The target is an ASCH domain-containing protein from Burkholderiaceae.

Target sequence: MSQRKLPLLEQGSPVASVLVTVSAKLIAKILSGQKRVEFRKVWPRTEVREIWFCEKGRGGVVAAKAEVVETVVTDALDAWRRFGEASGVGEFEFFNYAGSRQQIYCVALTNAETIRDTFVRDLGVSRPPQNYTYIDP

Starting minibinder sequence: NVEKEEYIVLANQYFLNAVRKRIKQMEREGADAEDLKEMIAAVRSRIAQLQKMYEKSKDPEVKAAIQKLIEEMQKVLKKLEEMLAAL

All structures and outcomes here are computed predictions, untested by experiment.

## Mutant 1: Y7→F/A18→G

On the binder's first helix, Y7 lies against target D75, L77, S100 and Q102, hydrogen bonding to D75 and the backbone of A76 and L77. Binder A18 meets target E91 and F92. Per the model, Y7→F/A18→G probably boosts affinity, and it becomes the running best.

F7 keeps the packing without the hydrogen bonds, while G18 only grazes the target. Binder Y14 now reaches target W80, binder R22 meets target F92, and binder N17 hydrogen bonds to target E91. Losing the methyl at 18 may let the helix settle closer, though neither replacement is tested alone.

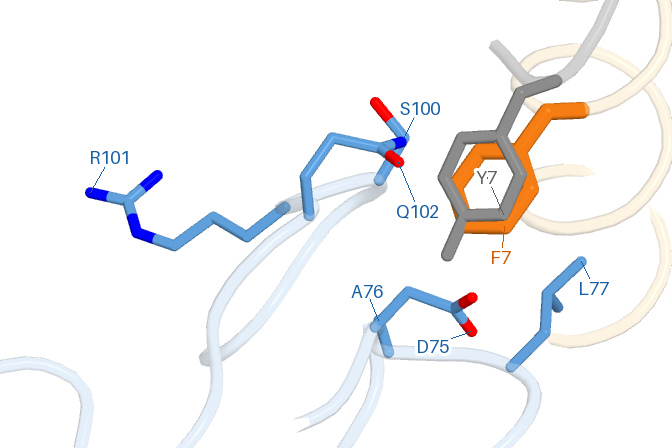
Y7→F beside target D75, L77, S100 and Q102, with the old side chain gray, the new one orange and target residues blue. In every panel, a dashed line is a polar contact in that particular model; a bond that most other predictions lack is treated as absent in the text.

## Mutant 2: F7→H/A42→L

Binder F7 covers target D75, L77, S100 and Q102, and A42, on the binder's second helix, touches target F92. F7→H/A42→L is predicted to be a far worse binder. Histidine loses Q102, while leucine extends to target N96. Either a smaller, polar ring at 7 or crowding at 42 could be responsible.

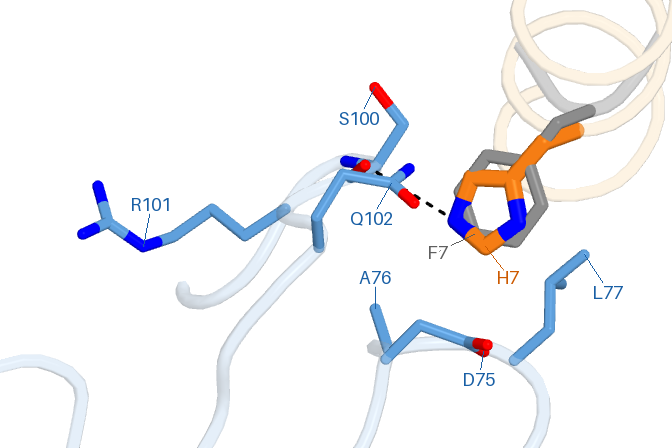
F7→H beside target D75, L77, S100 and Q102.

## Mutant 3: F15→M/N17→R

Binder F15 rests against target F92, F95 and N96, and binder N17 hydrogen bonds to target E91. In the prediction, F15→M/N17→R leaves the binder about as sticky as before, and it is not kept. Methionine reaches the same neighbors and arginine forms a salt bridge with E91, so each plausibly does its predecessor's job.

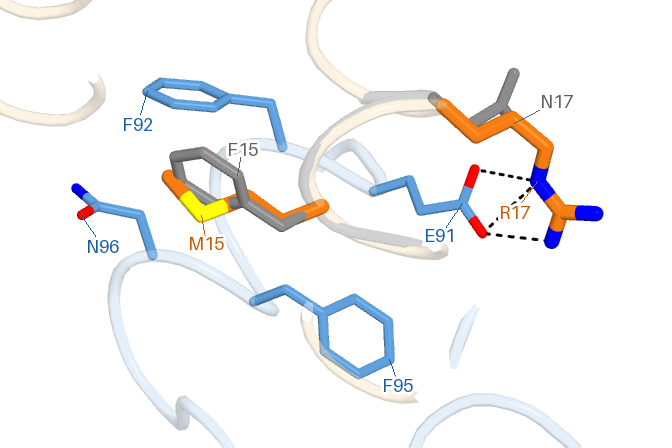
F15→M/N17→R with target E91, F92, F95 and N96.

## Mutant 4: F7→M/A11→Y

Binder F7 spans the target patch from L77 across to Q102, and A11, a helical turn along, touches target S100. With F7→M/A11→Y, predicted binding weakens sharply. Y11 contacts target A76, L77, G99 and S100 and hydrogen bonds to Q102, while M7 merely brushes Q102. The bulky tyrosine may be forcing residue 7 off its patch.

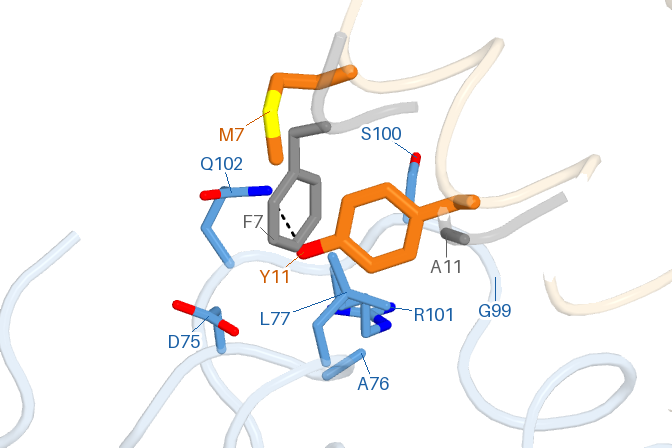
F7→M/A11→Y among target A76, L77, G99, S100 and Q102.

## Mutant 5: F7→M/R22→L

The same replacement of binder F7 now accompanies one at binder R22, which leans on target F92. Per the model, F7→M/R22→L probably leaves affinity unchanged, so the running best stands. M7 holds target D75 and L77, and L22 still meets F92. Methionine seems tolerable here, which points to tyrosine as the previous mutant's problem.

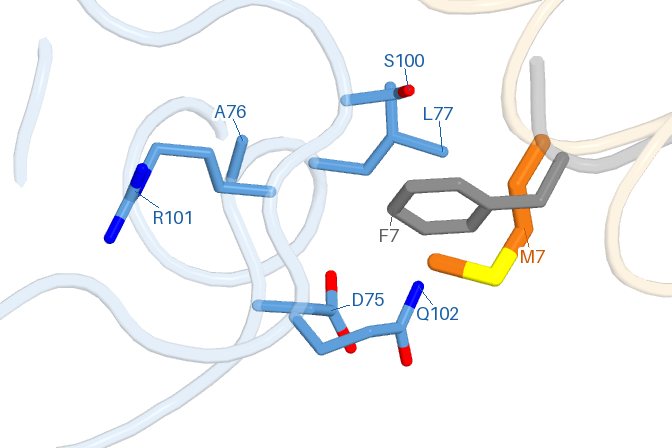
F7→M near target D75, L77, S100 and Q102.

## Mutant 6: L10→F/A42→L

Binder L10 touches target L77, and binder A42 touches target F92. The model marks L10→F/A42→L as a much poorer binder. F10 keeps L77, and L42 again adds target N96. Leucine at 42 is shared with mutant 2, suggesting a shortage of room there, although F10 may contribute.

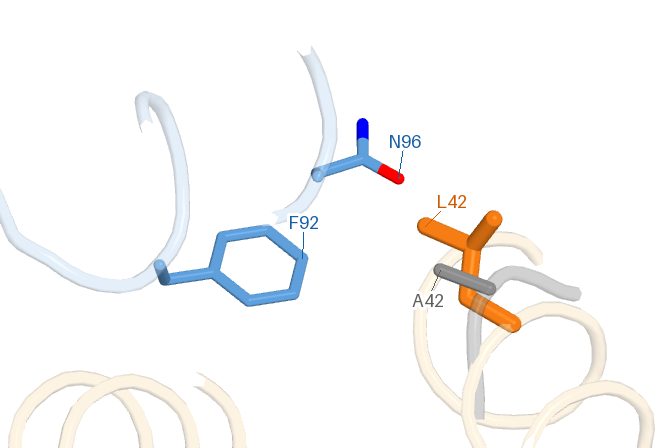
A42→L against target F92 and N96.

## Mutant 7: I8→K/R46→S

Binder I8 contacts target S100, while R46, on the binder's second helix, hydrogen bonds to the backbone of target F95. As modelled, I8→K/R46→S makes the binder less sticky. K8 retains S100, but S46 has no lasting contact, and binder N17 loses its bond to target E91. Serine is probably too short to replace the arginine anchor.

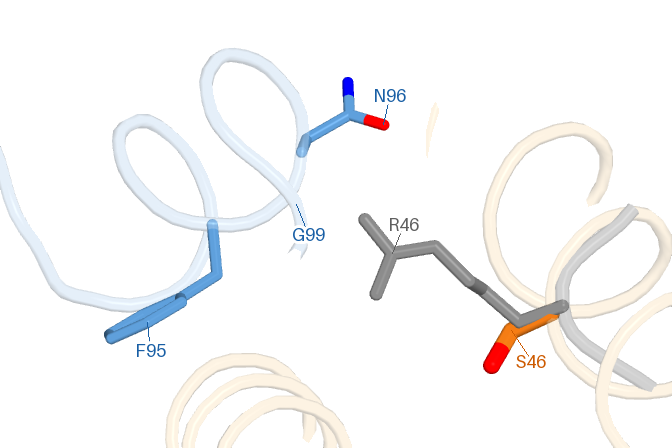
R46→S near target F95, N96 and G99.

## Mutant 8: F7→I/A42→Q

Binder F7 lies across target D75, L77, S100 and Q102, with binder A42 beside target F92. With F7→I/A42→Q, computed binding falls steeply. Isoleucine retains only L77, and glutamine reaches target N96 as leucine did. Polar and nonpolar enlargements at 42 both accompany large losses, suggesting a size limit, though reduced coverage at 7 may also matter.

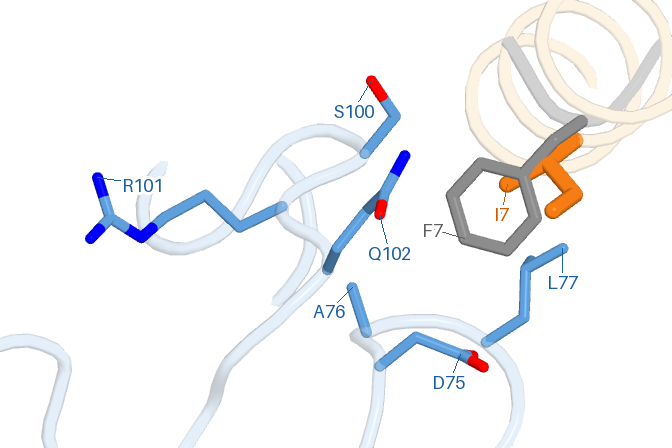
F7→I beside target D75, L77, S100 and Q102.

## Mutant 9: K21→L/E38→D

Binder K21 forms a salt bridge with target E91, and E38, on the binder's second helix, skims target N96. Per the model, K21→L/E38→D probably does not alter affinity, and it is not adopted. L21 hardly reaches E91, and D38 makes no persistent contact. The salt bridge appears dispensable, as ion pairs exposed to water often are.

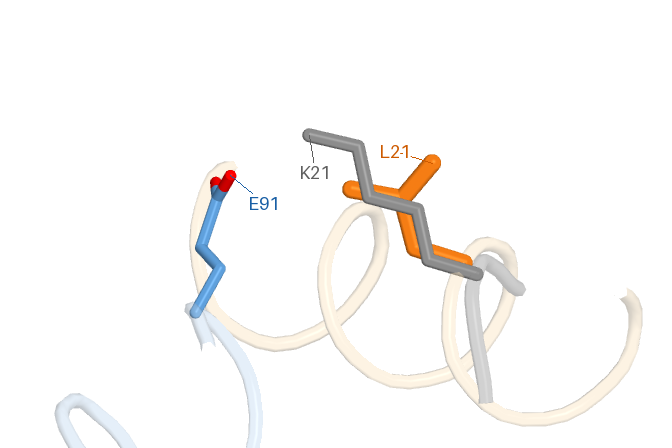
K21→L opposite target E91.

## Mutant 10: I8→L/A11→V

Binder I8 and A11 both contact target S100. I8→L/A11→V is predicted to be a neutral change and is left behind. L8 nearly loses S100, whereas V11 keeps it and adds target L77 and F95. Position 11 apparently accepts modest growth, and any gain might be offset at 8.

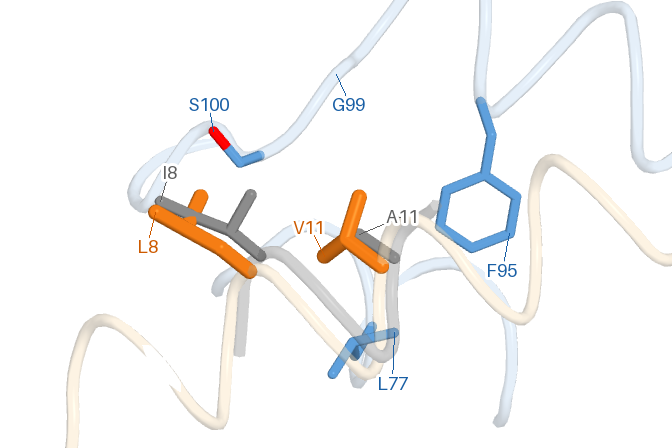
I8→L/A11→V with target L77, F95, G99 and S100.

## Mutant 11: F15→V/R46→K

Binder F15 sits against target F92, F95 and N96, and binder R46 bonds to the F95 backbone. In the model, F15→V/R46→K renders the binder far less sticky. Valine loses N96, and lysine approaches F95 and N96 without the hydrogen bond. Binder N17 also loses its bond to target E91, and binder R22 leaves F92. Positive charge alone seems insufficient at 46, and valine may underfill the space at 15.

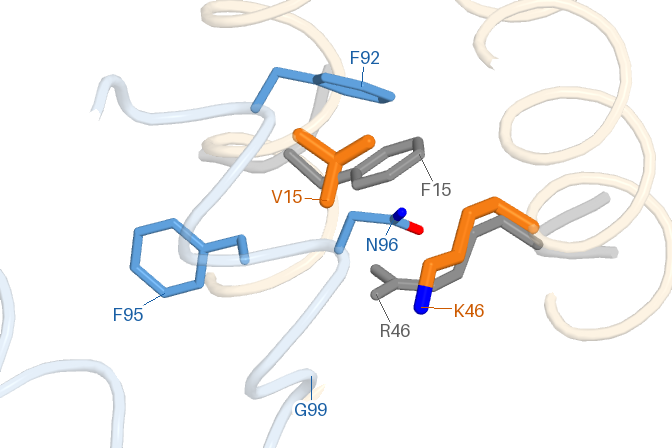
F15→V/R46→K beside target F92, F95 and N96.

## Mutant 12: Y14→L/R46→M

Binder Y14 touches target L77, W80 and F95, whose backbone accepts the hydrogen bond from binder R46. With Y14→L/R46→M, predicted binding weakens. L14 keeps only F95, and M46 just grazes it. Methionine's side chain cannot donate that bond, a loss shared with serine and lysine, but removing the ring at 14 could also cost something.

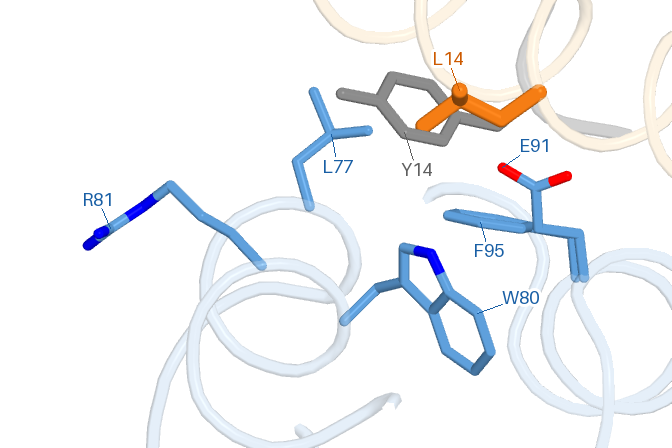
Y14→L among target L77, W80, E91 and F95.

## Mutant 13: L10→E/Y14→H

Binder L10 and Y14 share target L77, and the tyrosine also meets target W80 and F95. Per the model, L10→E/Y14→H probably raises affinity, and both replacements join the running best.

E10 still lies against L77. H14 gives up W80 but keeps L77 and F95, and now contacts and hydrogen bonds to target E91. A compact ring that both packs and donates to a carboxylate plausibly suits this mixed surface, though its contribution cannot be separated from that of E10.

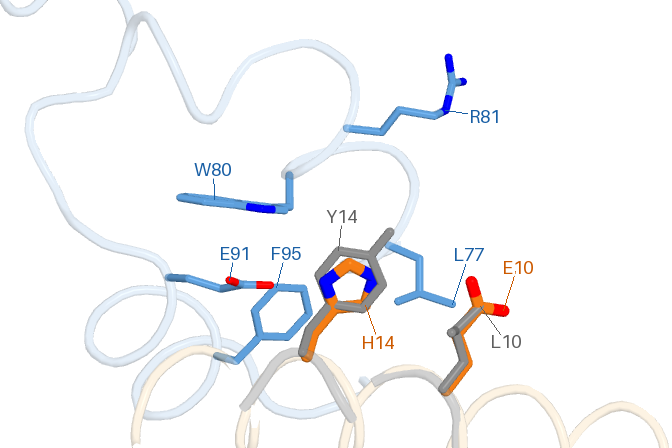
L10→E/Y14→H with target L77, W80, E91 and F95.

## Mutant 14: G18→A/M39→L

Binder G18 lightly skirts target E91 and F92, and M39, on the binder's second helix, contacts F92. G18→A/M39→L is computed to be a far worse binder. L39 keeps F92, and A18 presses on both target residues, while binder N17 loses E91 altogether. The restored methyl may prop the helix away, echoing mutant 1, although leucine's branching could contribute.

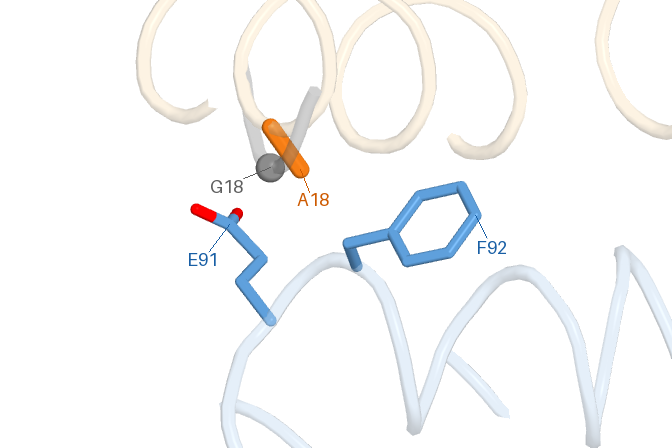
G18→A facing target E91 and F92.

## Mutant 15: F15→Y/G18→S

Binder F15 contacts target F92, F95 and N96, and binder G18 sits just off target E91 and F92. In the prediction, F15→Y/G18→S makes the binder much less sticky. Y15 keeps the same partners, S18 moves against E91 and F92, and binder N17 again loses E91. The resemblance to alanine suggests crowding at 18, without clearing tyrosine's added hydroxyl.

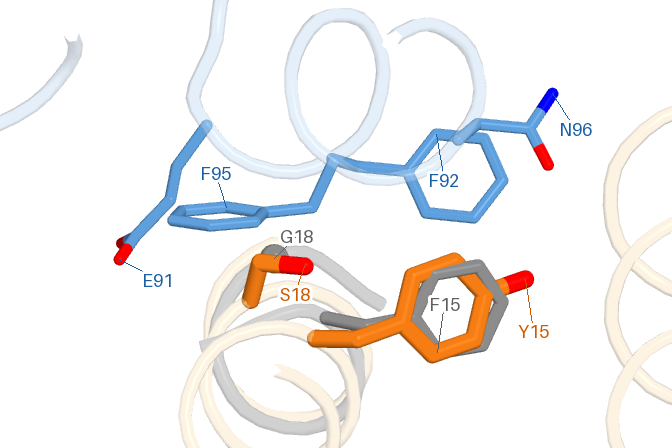
F15→Y/G18→S beside target E91, F92, F95 and N96.

## Mutant 16: R22→M/E38→D

In the running best, binder R22 touches target F92 and forms a salt bridge with target E93, while binder E38 brushes target N96. With R22→M/E38→D, predicted binding holds steady, and neither replacement is kept. M22 preserves only the F92 contact, and D38 has no stable partner. As with leucine at 22, nonpolar contact seems sufficient.

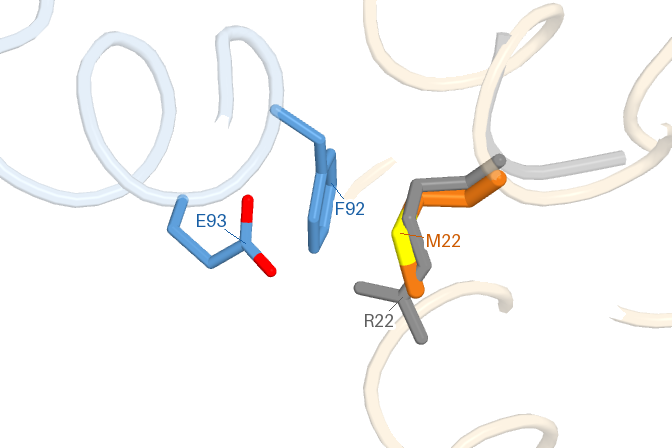
R22→M near target F92 and E93.

## Mutant 17: H14→S/G18→H

Binder H14 contacts target L77 and F95 and bonds to target E91, while binder G18 scarcely meets E91 and F92. Per the model, H14→S/G18→H probably lowers affinity greatly. The binder cannot be placed reliably, so contacts cannot explain the result. Removing the ring at 14 while adding bulk at 18 could plausibly disrupt the fit.

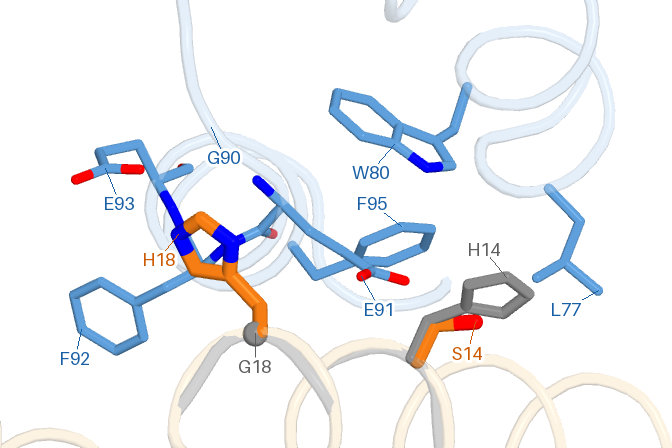
H14→S/G18→H laid onto the earlier design's pose, near target L77, E91, F92 and F95.

## The final design

The best design overall is mutant 13, which carries Y7→F/L10→E/Y14→H/A18→G. It is predicted to bind better than the start, with a confidently modelled interface.

Final sequence: NVEKEEFIVEANQHFLNGVRKRIKQMEREGADAEDLKEMIAAVRSRIAQLQKMYEKSKDPEVKAAIQKLIEEMQKVLKKLEEMLAAL

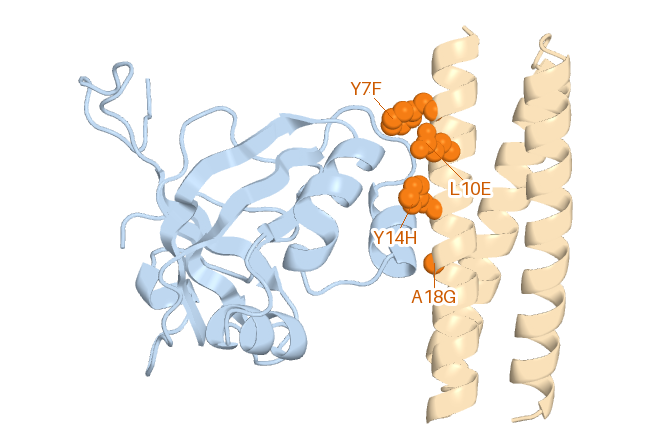
The whole final complex, with the target pale blue, the binder pale orange and side chains that differ from the start as orange spheres.

## What this target wants

The predictions favor a first helix lying close against target L77, E91, F92, F95 and S100, supported by the second. Because replacements come in pairs, the preferences at single positions are inferences.

On the binder, they favor broad hydrophobic side chains at 7 and 15, with phenylalanine retained and methionine apparently tolerated. Histidine at 14, alongside glutamate at 10, combines packing with a hydrogen bond to target E91, which asparagine or arginine at 17 also engages. Arginine is favored at 46 for reaching the target F95 backbone. Binder V19, R22, M39 and A42 surround target F92, while the salt bridges from binder positions 21 and 22 seem optional.

Small residues appear just as important: glycine at 18, alanine at 42, and alanine or valine at 11. The predictions argue against larger side chains at these positions, even when they add contacts, and against giving up the backbone hydrogen bond from binder R46.